# Editing a minibinder against a DUF669 domain-containing protein

This site on a DUF669 domain-containing protein mixes aromatic rings with lysines, arginines and a few acidic residues, many of them on strands. A binder has to cover the rings without burying the neighbouring charges unpaired. The starting design is a 65-residue minibinder that meets the site with three helices and their loops.

Target sequence: MINELQNRNWDDIEEATGGFDRPPAGGYLCTIVAVENIPDKQHVRLEWDIDEGDYQEVYRASALASGRHCPYDWRSYKEENLKYFKHFLSVLTKCNPGKFDYKTWNGDERAFVGLQFGAVIGYRESAYNGKIYENEYINRLIDRETLARGDFKVPELKKLPDEKRPKQQEQAPAAPVTEPFDCPF

Starting binder: GIVRLTAREAKDVMLEYLIEVEKDPIAIELIEDFDAEKYEGETYEFDIDDPYFFRDIFDDLYELR

Predicted complex (target, then binder):
């Protein structure tokens, strides 16, 4: 007999039905938790997480619980993409005064681990076999000042085109996830 | 539910998504380089009800390459 529950009114207790609350689309201060250089493709692969607020470490926690990893973000250093890579380095410089400066950086990507950056996180749809998924992506890289001012547009859900939508839709369970294939824009 | 895909089927599913939805040339290049014929006859399981479904496919192909 659990005496404390003998005459409990359960109607005033909200049932916990599971799942992580995902970060809503918006601006977050994030950190780089790991890095890999892929020189034959001229990419750097970042693993990243949210680093402050209500969703701090949400992706490391999800990764630990599921045996997975933090979300990936790829940054190309091919010649045609150097303007975007420079923006990435500029954000790292502005977010990490005294810790990182792209003007003195020697090209060693290991220097990125532990650095902070601002990100606008959005959500996008994908579909497989009648199911629709909503997954996170980095919409923009922003500096601390831009993040603190809220000087960014919260992206709307990036929906599938109508011709790609399943005839009968099933929503995949929500979880804190990030697509590893974020567009630099 | 669990879906079973061959390496070829997993590659085709991932490329269709990347080309038509994500339009991410970096991810497309990574998956195009995967040699599915090296793993002919093998199948891989994915949970279609898992929100990580597409990431799990990408991760498996990336780790196999």
């Amino acid at each position: 007999m659990i005496n404390e529950l003998q005459n409990r009114n359960w109607d005033d207790i909200e049932e916990a039905t599971g799942g992580f609350d995902r970060p809503p689309a918006g601006g977050y201060l994030c950190t780089i938790v790991a890095v890999e250089n892929i020189p034959d493709k001229q990419h750097v692969r970042l693993e990243w997480d949210i680093d402050e607020g209500d969703y701090q470490e949400v992706y490391r926690a999800s990764a630990l619980a599921s045996g997975r990893h933090c979300p990936y973000d790829w940054r190309s250093y091919k010649e045609e993409n150097l303007k975007y890579f420079k923006h990435f380095l500029s954000v790292l410089t502005k977010c990490n005064p005294g810790k990182f400066d792209y003007k003195t950086w020697n090209g060693d990507e290991r220097a990125f681990v532990g650095l902070q950056f601002g990100a606008v996180i959005g959500y996008r749809e994908s579909a497989y076999n009648g199911k629709i998924y909503e997954n996170e992506y980095i919409n923009r890289l922003i500096d601390r000042e831009t993040l603190a001012r809220g000087d960014f547009k919260v992206p709307e859900l990036k929906k599938l085109p109508d011709e790609k939508r399943p005839k009968q839709q099933e929503q995949a369970p929500a979880a804190p996830v990030t697509e590893p294939f974020d567009c630099p824009f | 539910g669990i879906v079973r895909l061959t390496a070829r089927e997993a590659k085709d599913v991932m490329l269709e998504y990347l080309i038509e939805v994500e339009k991410d040339p970096i991810a497309i290049e990574l998956i195009e380089d995967f040699d599915a014929e090296k793993y002919e006859g093998e199948t891989y399981e994915f949970d279609i009800d898992d929100p990580y479904f597409f990431r799990d496919i990408f991760d498996d192909l990336y780790e196999l390459r």

All structures and binding changes here are computed predictions, not measurements. Each round edits the best design so far, called the template. Residues belong to the binder unless identified as the target's.

## Round 1: V13A, D50V, Y52F

With V13A, D50V and Y52F, the design is predicted to be a far worse binder. In the template, V13 rests against target Y128, D50 forms a salt bridge with target R68, and Y52 hydrogen-bonds to target S62. The edits remove bulk, charge and a hydroxyl that could each matter, but the variant cannot be placed reliably enough to tell. The template stands.

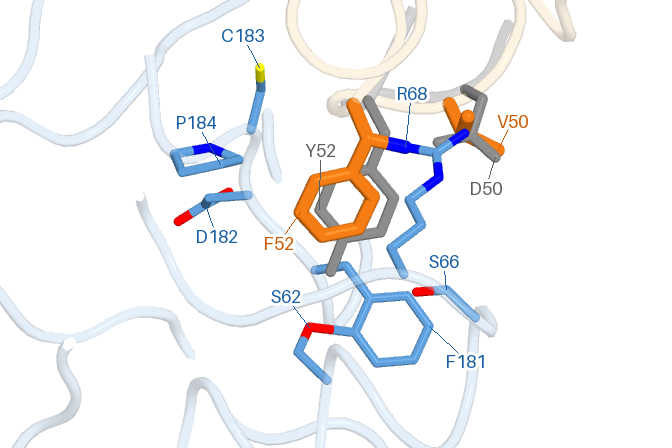
Y52F and D50V near target S62, R68 and F181, with old side chains gray, new ones orange and target residues blue. In every panel, a dashed line is a polar contact in that particular model; some don't hold up in repeat predictions, and the text doesn't count them.

## Round 2: L18F, V21N, I48Q

Should L18F, V21N and I48Q be made, recognition of the target is expected to continue about unaltered. Position 18 has no lasting contact either way. N21 gains a hydrogen bond to target S126, and Q48 adds hydrogen bonds to target Y128 and N129. These may only repay the cost of stripping water from the amides. The edits are dropped.

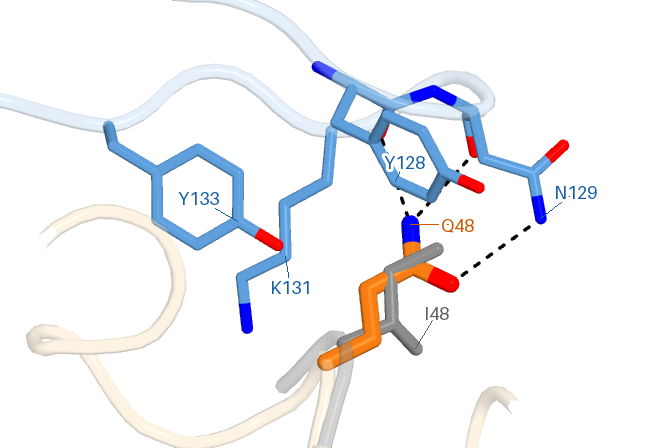
I48Q with target Y128, N129, K131 and Y133.

## Round 3: K23E

Carrying K23E, the binder forms a stronger predicted interaction than the template does. The lysine, in the loop after helix 1, has no stable partner, whereas the glutamate pairs with target R124 as E22 lets go of it. Replacing a positive charge with a negative one near an arginine plausibly explains the gain. K23E enters the template.

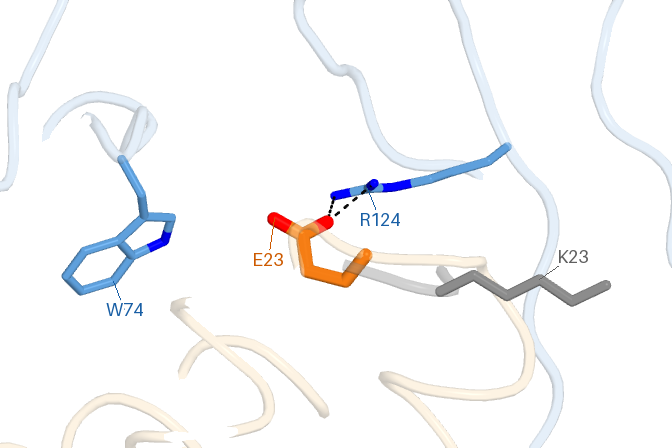
K23E with target W74 and R124, the old binder laid onto the new pose.

## Round 4: E29A, P51A, F53M

Together, E29A, P51A and F53M seem to hurt modelled binding severely. In the template, E29 pairs with target K78, P51 only grazes the surface, and F53 in helix 3 lies against target Y128 and Y133. The variant has no dependable pose, so lost charge pairing, a looser loop and lost aromatic packing all remain possible causes. None of the edits is kept.

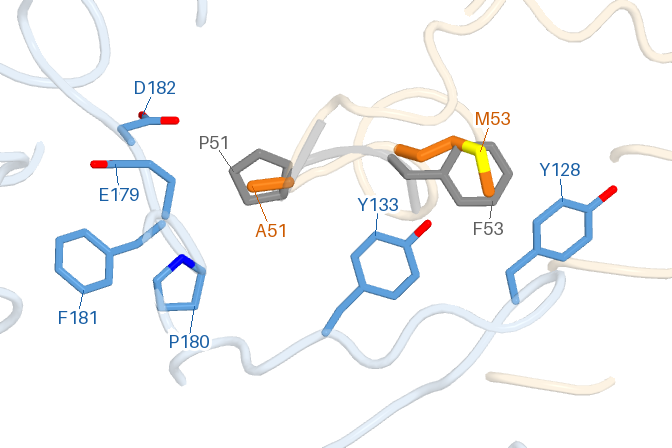
P51A and F53M with target Y128, Y133 and F181, the variant laid onto the earlier design's pose.

## Round 5: Y52M

If Y52M is applied, predicted binding goes down. Methionine preserves this loop's contact with target R68 and reaches target D182, but loses the hydrogen bond to target S62. The bridge from E23 to target R124 also disappears. This single edit suggests that a flexible chain substitutes poorly for the hydroxyl-bearing ring. Y52 stays.

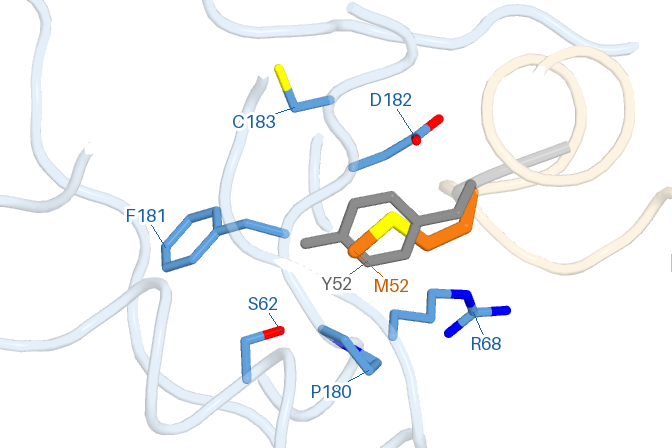
Y52M with target S62, R68 and D182.

## Round 6: I26Q, E29K, R55M

The variant with I26Q, E29K and R55M is computed to be a worse binder. In helix 2, Q26 loses the isoleucine's contact with target W74, and K29 forfeits the salt bridge to target K78. M55 still touches target H69 but no longer hydrogen-bonds to its backbone. Any of these losses could contribute, and the template is unchanged.

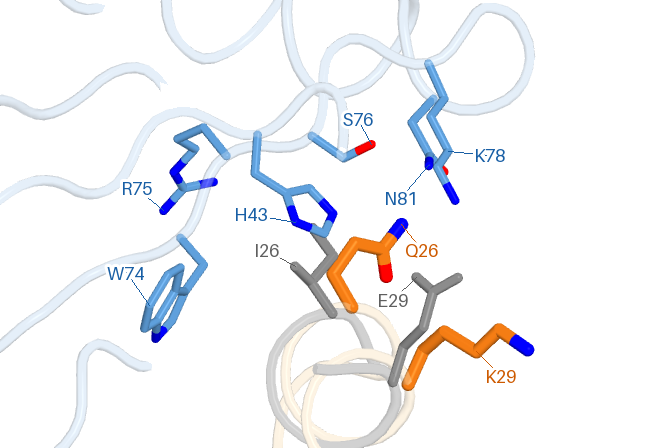
I26Q and E29K with target H43, W74, S76 and K78.

## Round 7: I48D, D56N

Should I48D and D56N be made, recognition is predicted to improve. Loop residue D48 gives up packing against target Y128 for a salt bridge with target K131, keeping its backbone hydrogen bond to target Y133. N56 holds target R68 by a hydrogen bond in place of a salt bridge. The pose also shifts, bringing Y17 to target R124 as E23 leaves it, so the gain has no single evident source. Both edits carry forward.

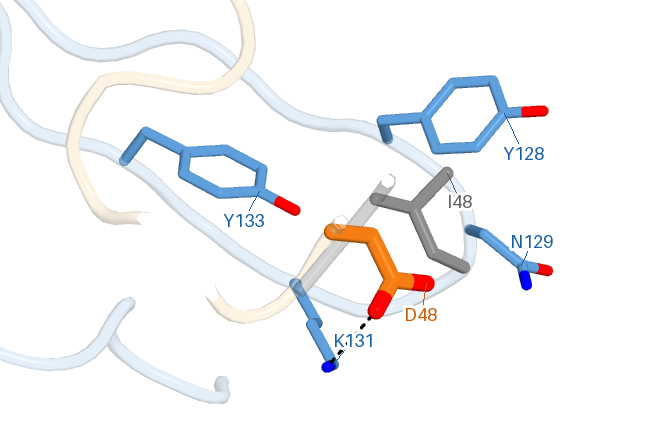
I48D with target Y128, N129, K131 and Y133.

## Round 8: I26V, Y52L, F54H

Carrying I26V, Y52L and F54H, the binder forms a weaker modelled interaction than the template does. V26 stays on target W74, while L52 loses the tyrosine's contact with target A175 and only brushes the surface. H54 trades packing against target Y128 for hydrogen bonds to target S126 and A127. Given round 5, losing Y52 is a plausible cause, though it is not isolated here. All three edits are discarded.

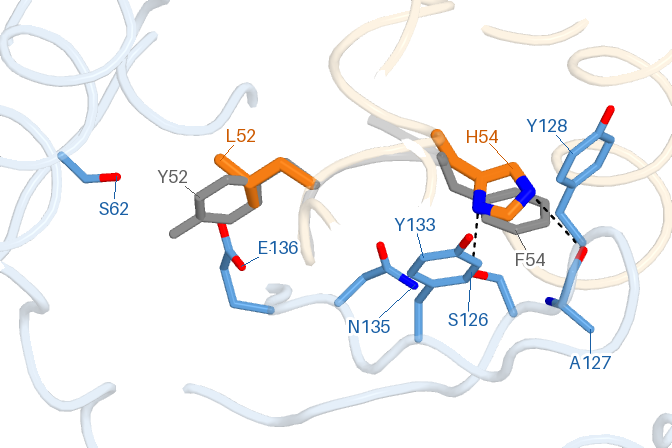
F54H and Y52L with target S62, S126, A127, Y133 and E136.

## Round 9: D24S

D24S seems not to matter for predicted binding. The loop aspartate makes no persistent contact, and the serine only skims target W74. Elsewhere, E23 replaces Y17 at target R124, an exchange that may roughly balance. The template keeps D24.

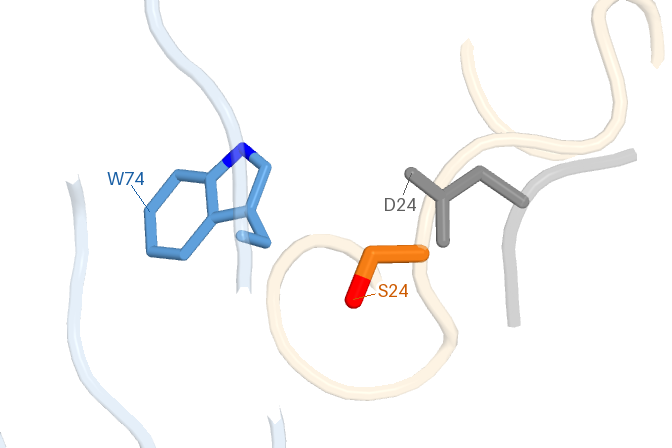
D24S with target W74.

## Round 10: A27P

If A27P is applied, computed binding falls sharply. A27 has no regular target contact in this template, and the variant finds no reliable pose, so contacts do not explain the result. Proline lacks a backbone amide hydrogen and may distort helix 2, which presents I26 and L30 to target W74. The edit is rejected.

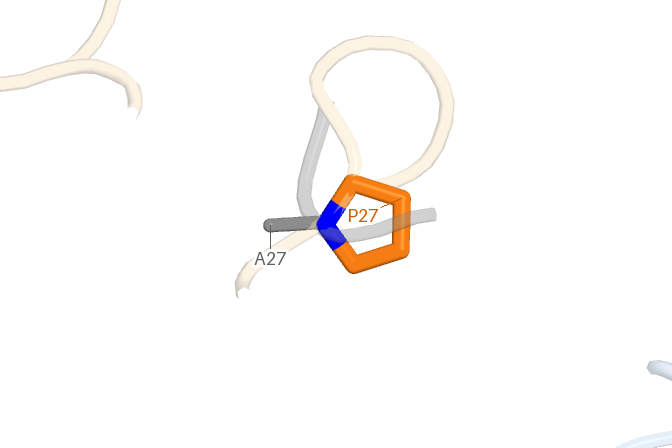
A27P, with the variant laid onto the earlier design's pose and no target residue close enough to draw.

## Round 11: V21I, L30A, Y62F

V21I, L30A and Y62F give what is predicted to be a far worse binder. In the template, V21 touches target R124 and L160, L30 covers target H43 and W74, and Y62 hydrogen-bonds to target R45. Crowding at 21, a gap at 30 or the missing hydroxyl at 62 could be responsible, but the variant's placement is too uncertain to say. The template is retained.

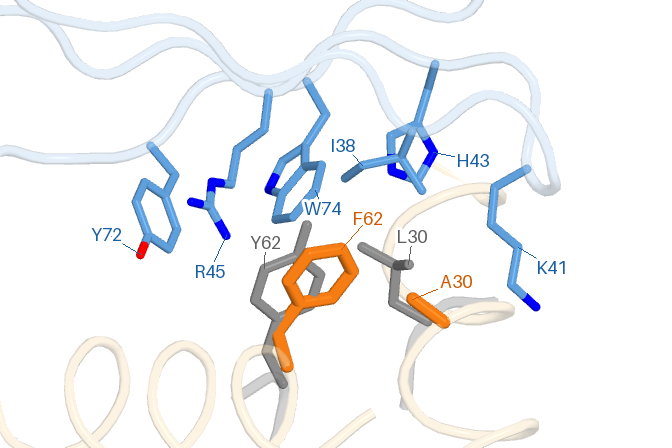
Y62F and L30A with target H43, R45, Y72 and W74.

## Round 12: D24S, I26V, D33E

Should D24S, I26V and D33E be made, recognition is expected to improve. S24 and A27 now meet target W74, and V26 fits against target K41, H43 and W74. E33 preserves the salt bridge to target K41, and E23 regains target R124. A closer fit around the tryptophan is a reasonable inference. D24S alone is neutral, so the gain appears to need at least one of its companions. All three join the template.

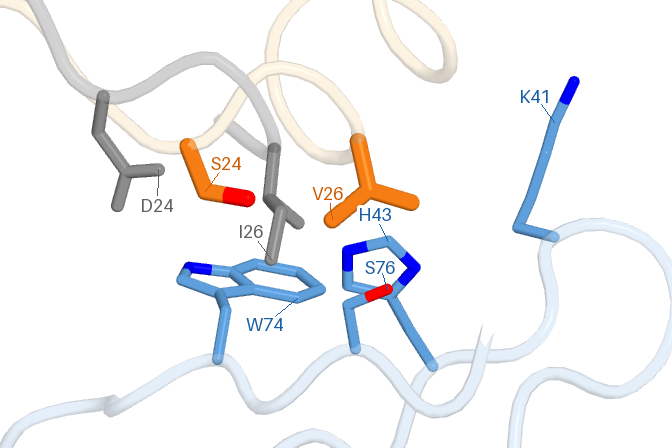
I26V and D24S with target K41, H43, W74 and S76.

## Round 13: V26L, L30F, D49S

Carrying V26L, L30F and D49S, the binder forms a predicted interaction that roughly matches the template's. L26 keeps the valine's partners, F30 loses the leucine's hold on target K41 and W74, and S49 gives up the salt bridge to target K131. New contacts, including a bridge from E20 to target K164, may compensate. The edits are not adopted.

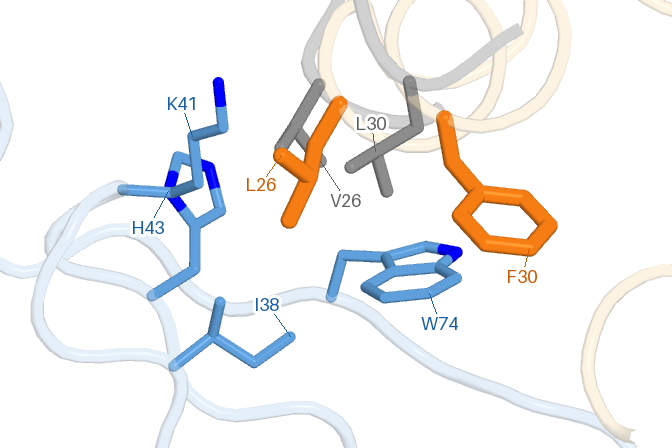
V26L and L30F with target I38, K41, H43 and W74.

## Round 14: E20V, E29Q, F54I

E20V, E29Q and F54I seem to hurt computed binding greatly. Position 20 moves from target L160 to target K164, and Q29 replaces a salt bridge to target K41 with a hydrogen bond to target K78. I54 keeps target S126 and Y133 but no longer reaches target A127 or Y128. Losing the acids, the flat ring or both could account for the drop. The template stays as it is.

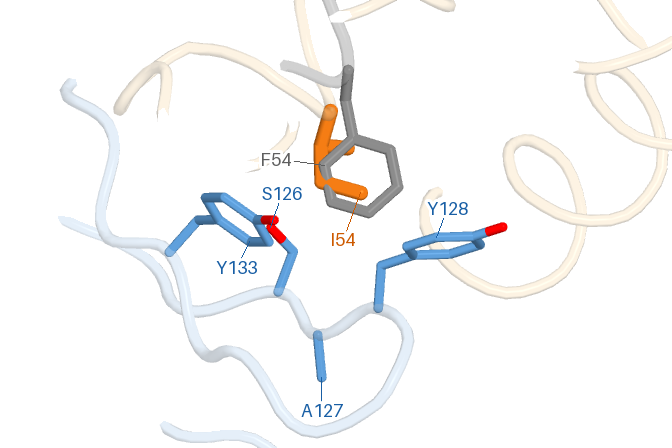
F54I with target S126, A127, Y128 and Y133.

## Round 15: E42K, F54H, E63K

If E42K, F54H and E63K are applied, predicted binding goes up. Loop position 42 has no sustained contact before or after. H54 gives up packing against target A127 and Y128 but stays on target Y133 and hydrogen-bonds to target S126. Where E63 has no partner, K63 bonds to the backbone of target G67 and lies against target H69. These new polar contacts along helix 3 may explain the gain, although F54H also appears in the weaker variant of round 8. All three edits are kept.

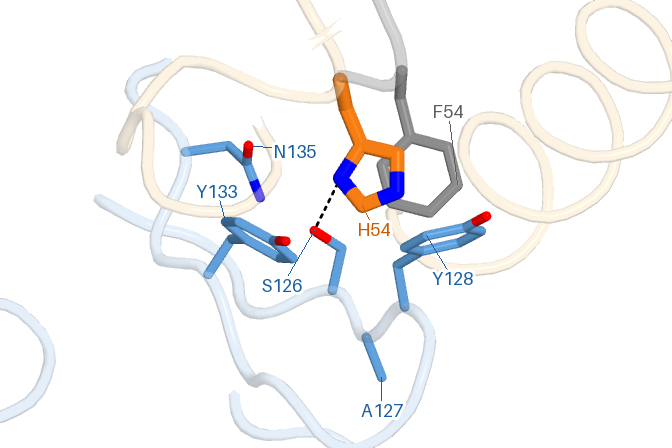
F54H with target S126, A127, Y128, Y133 and N135.

## The resulting design

The round 15 design is the best overall, with a confidently modelled interface and far better predicted binding than the start. It carries K23E, D24S, I26V, D33E, E42K, I48D, F54H, D56N and E63K.

Final binder: GIVRLTAREAKDVMLEYLIEVEESPVAIELIEEFDAEKYEGKTYEFDDDDPYFHRNIFDDLYKLR

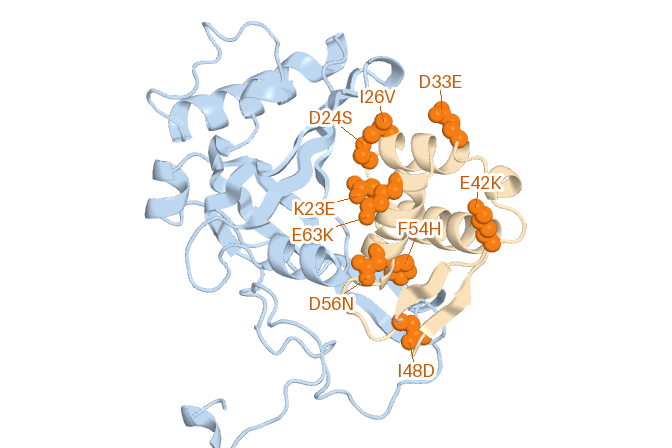
The final complex, with the target pale blue, the binder pale orange and side chains that differ from the start as orange spheres.

## What the target wants from a binder

The predictions favor acids facing the target's basic residues: E23 at target R124, E29 and E33 at target K41, D48 at target K131, and D60 at target R68. Of these, only E23 is supported by a single edit. Around target W74, they favor compact packing from S24, V26, A27 and L30, with some tolerance of different aliphatic chains at 26.

In helix 3 and the preceding loop, they favor rings mixed with hydrogen-bonding groups. Y52 lies on target Y59 and S62, F53 and H54 on target Y133, and F58 on target Y72 and W74. Y62 bonds to target E36 and R45, while D59 and K63 engage the loop around target H69.

The clearest changes to avoid are proline at 27 and methionine at 52, each of which lowers predicted binding alone. Every other variant that replaces Y52 or removes the acid at 29 also fares worse, though always alongside other edits, so the predictions favor keeping both.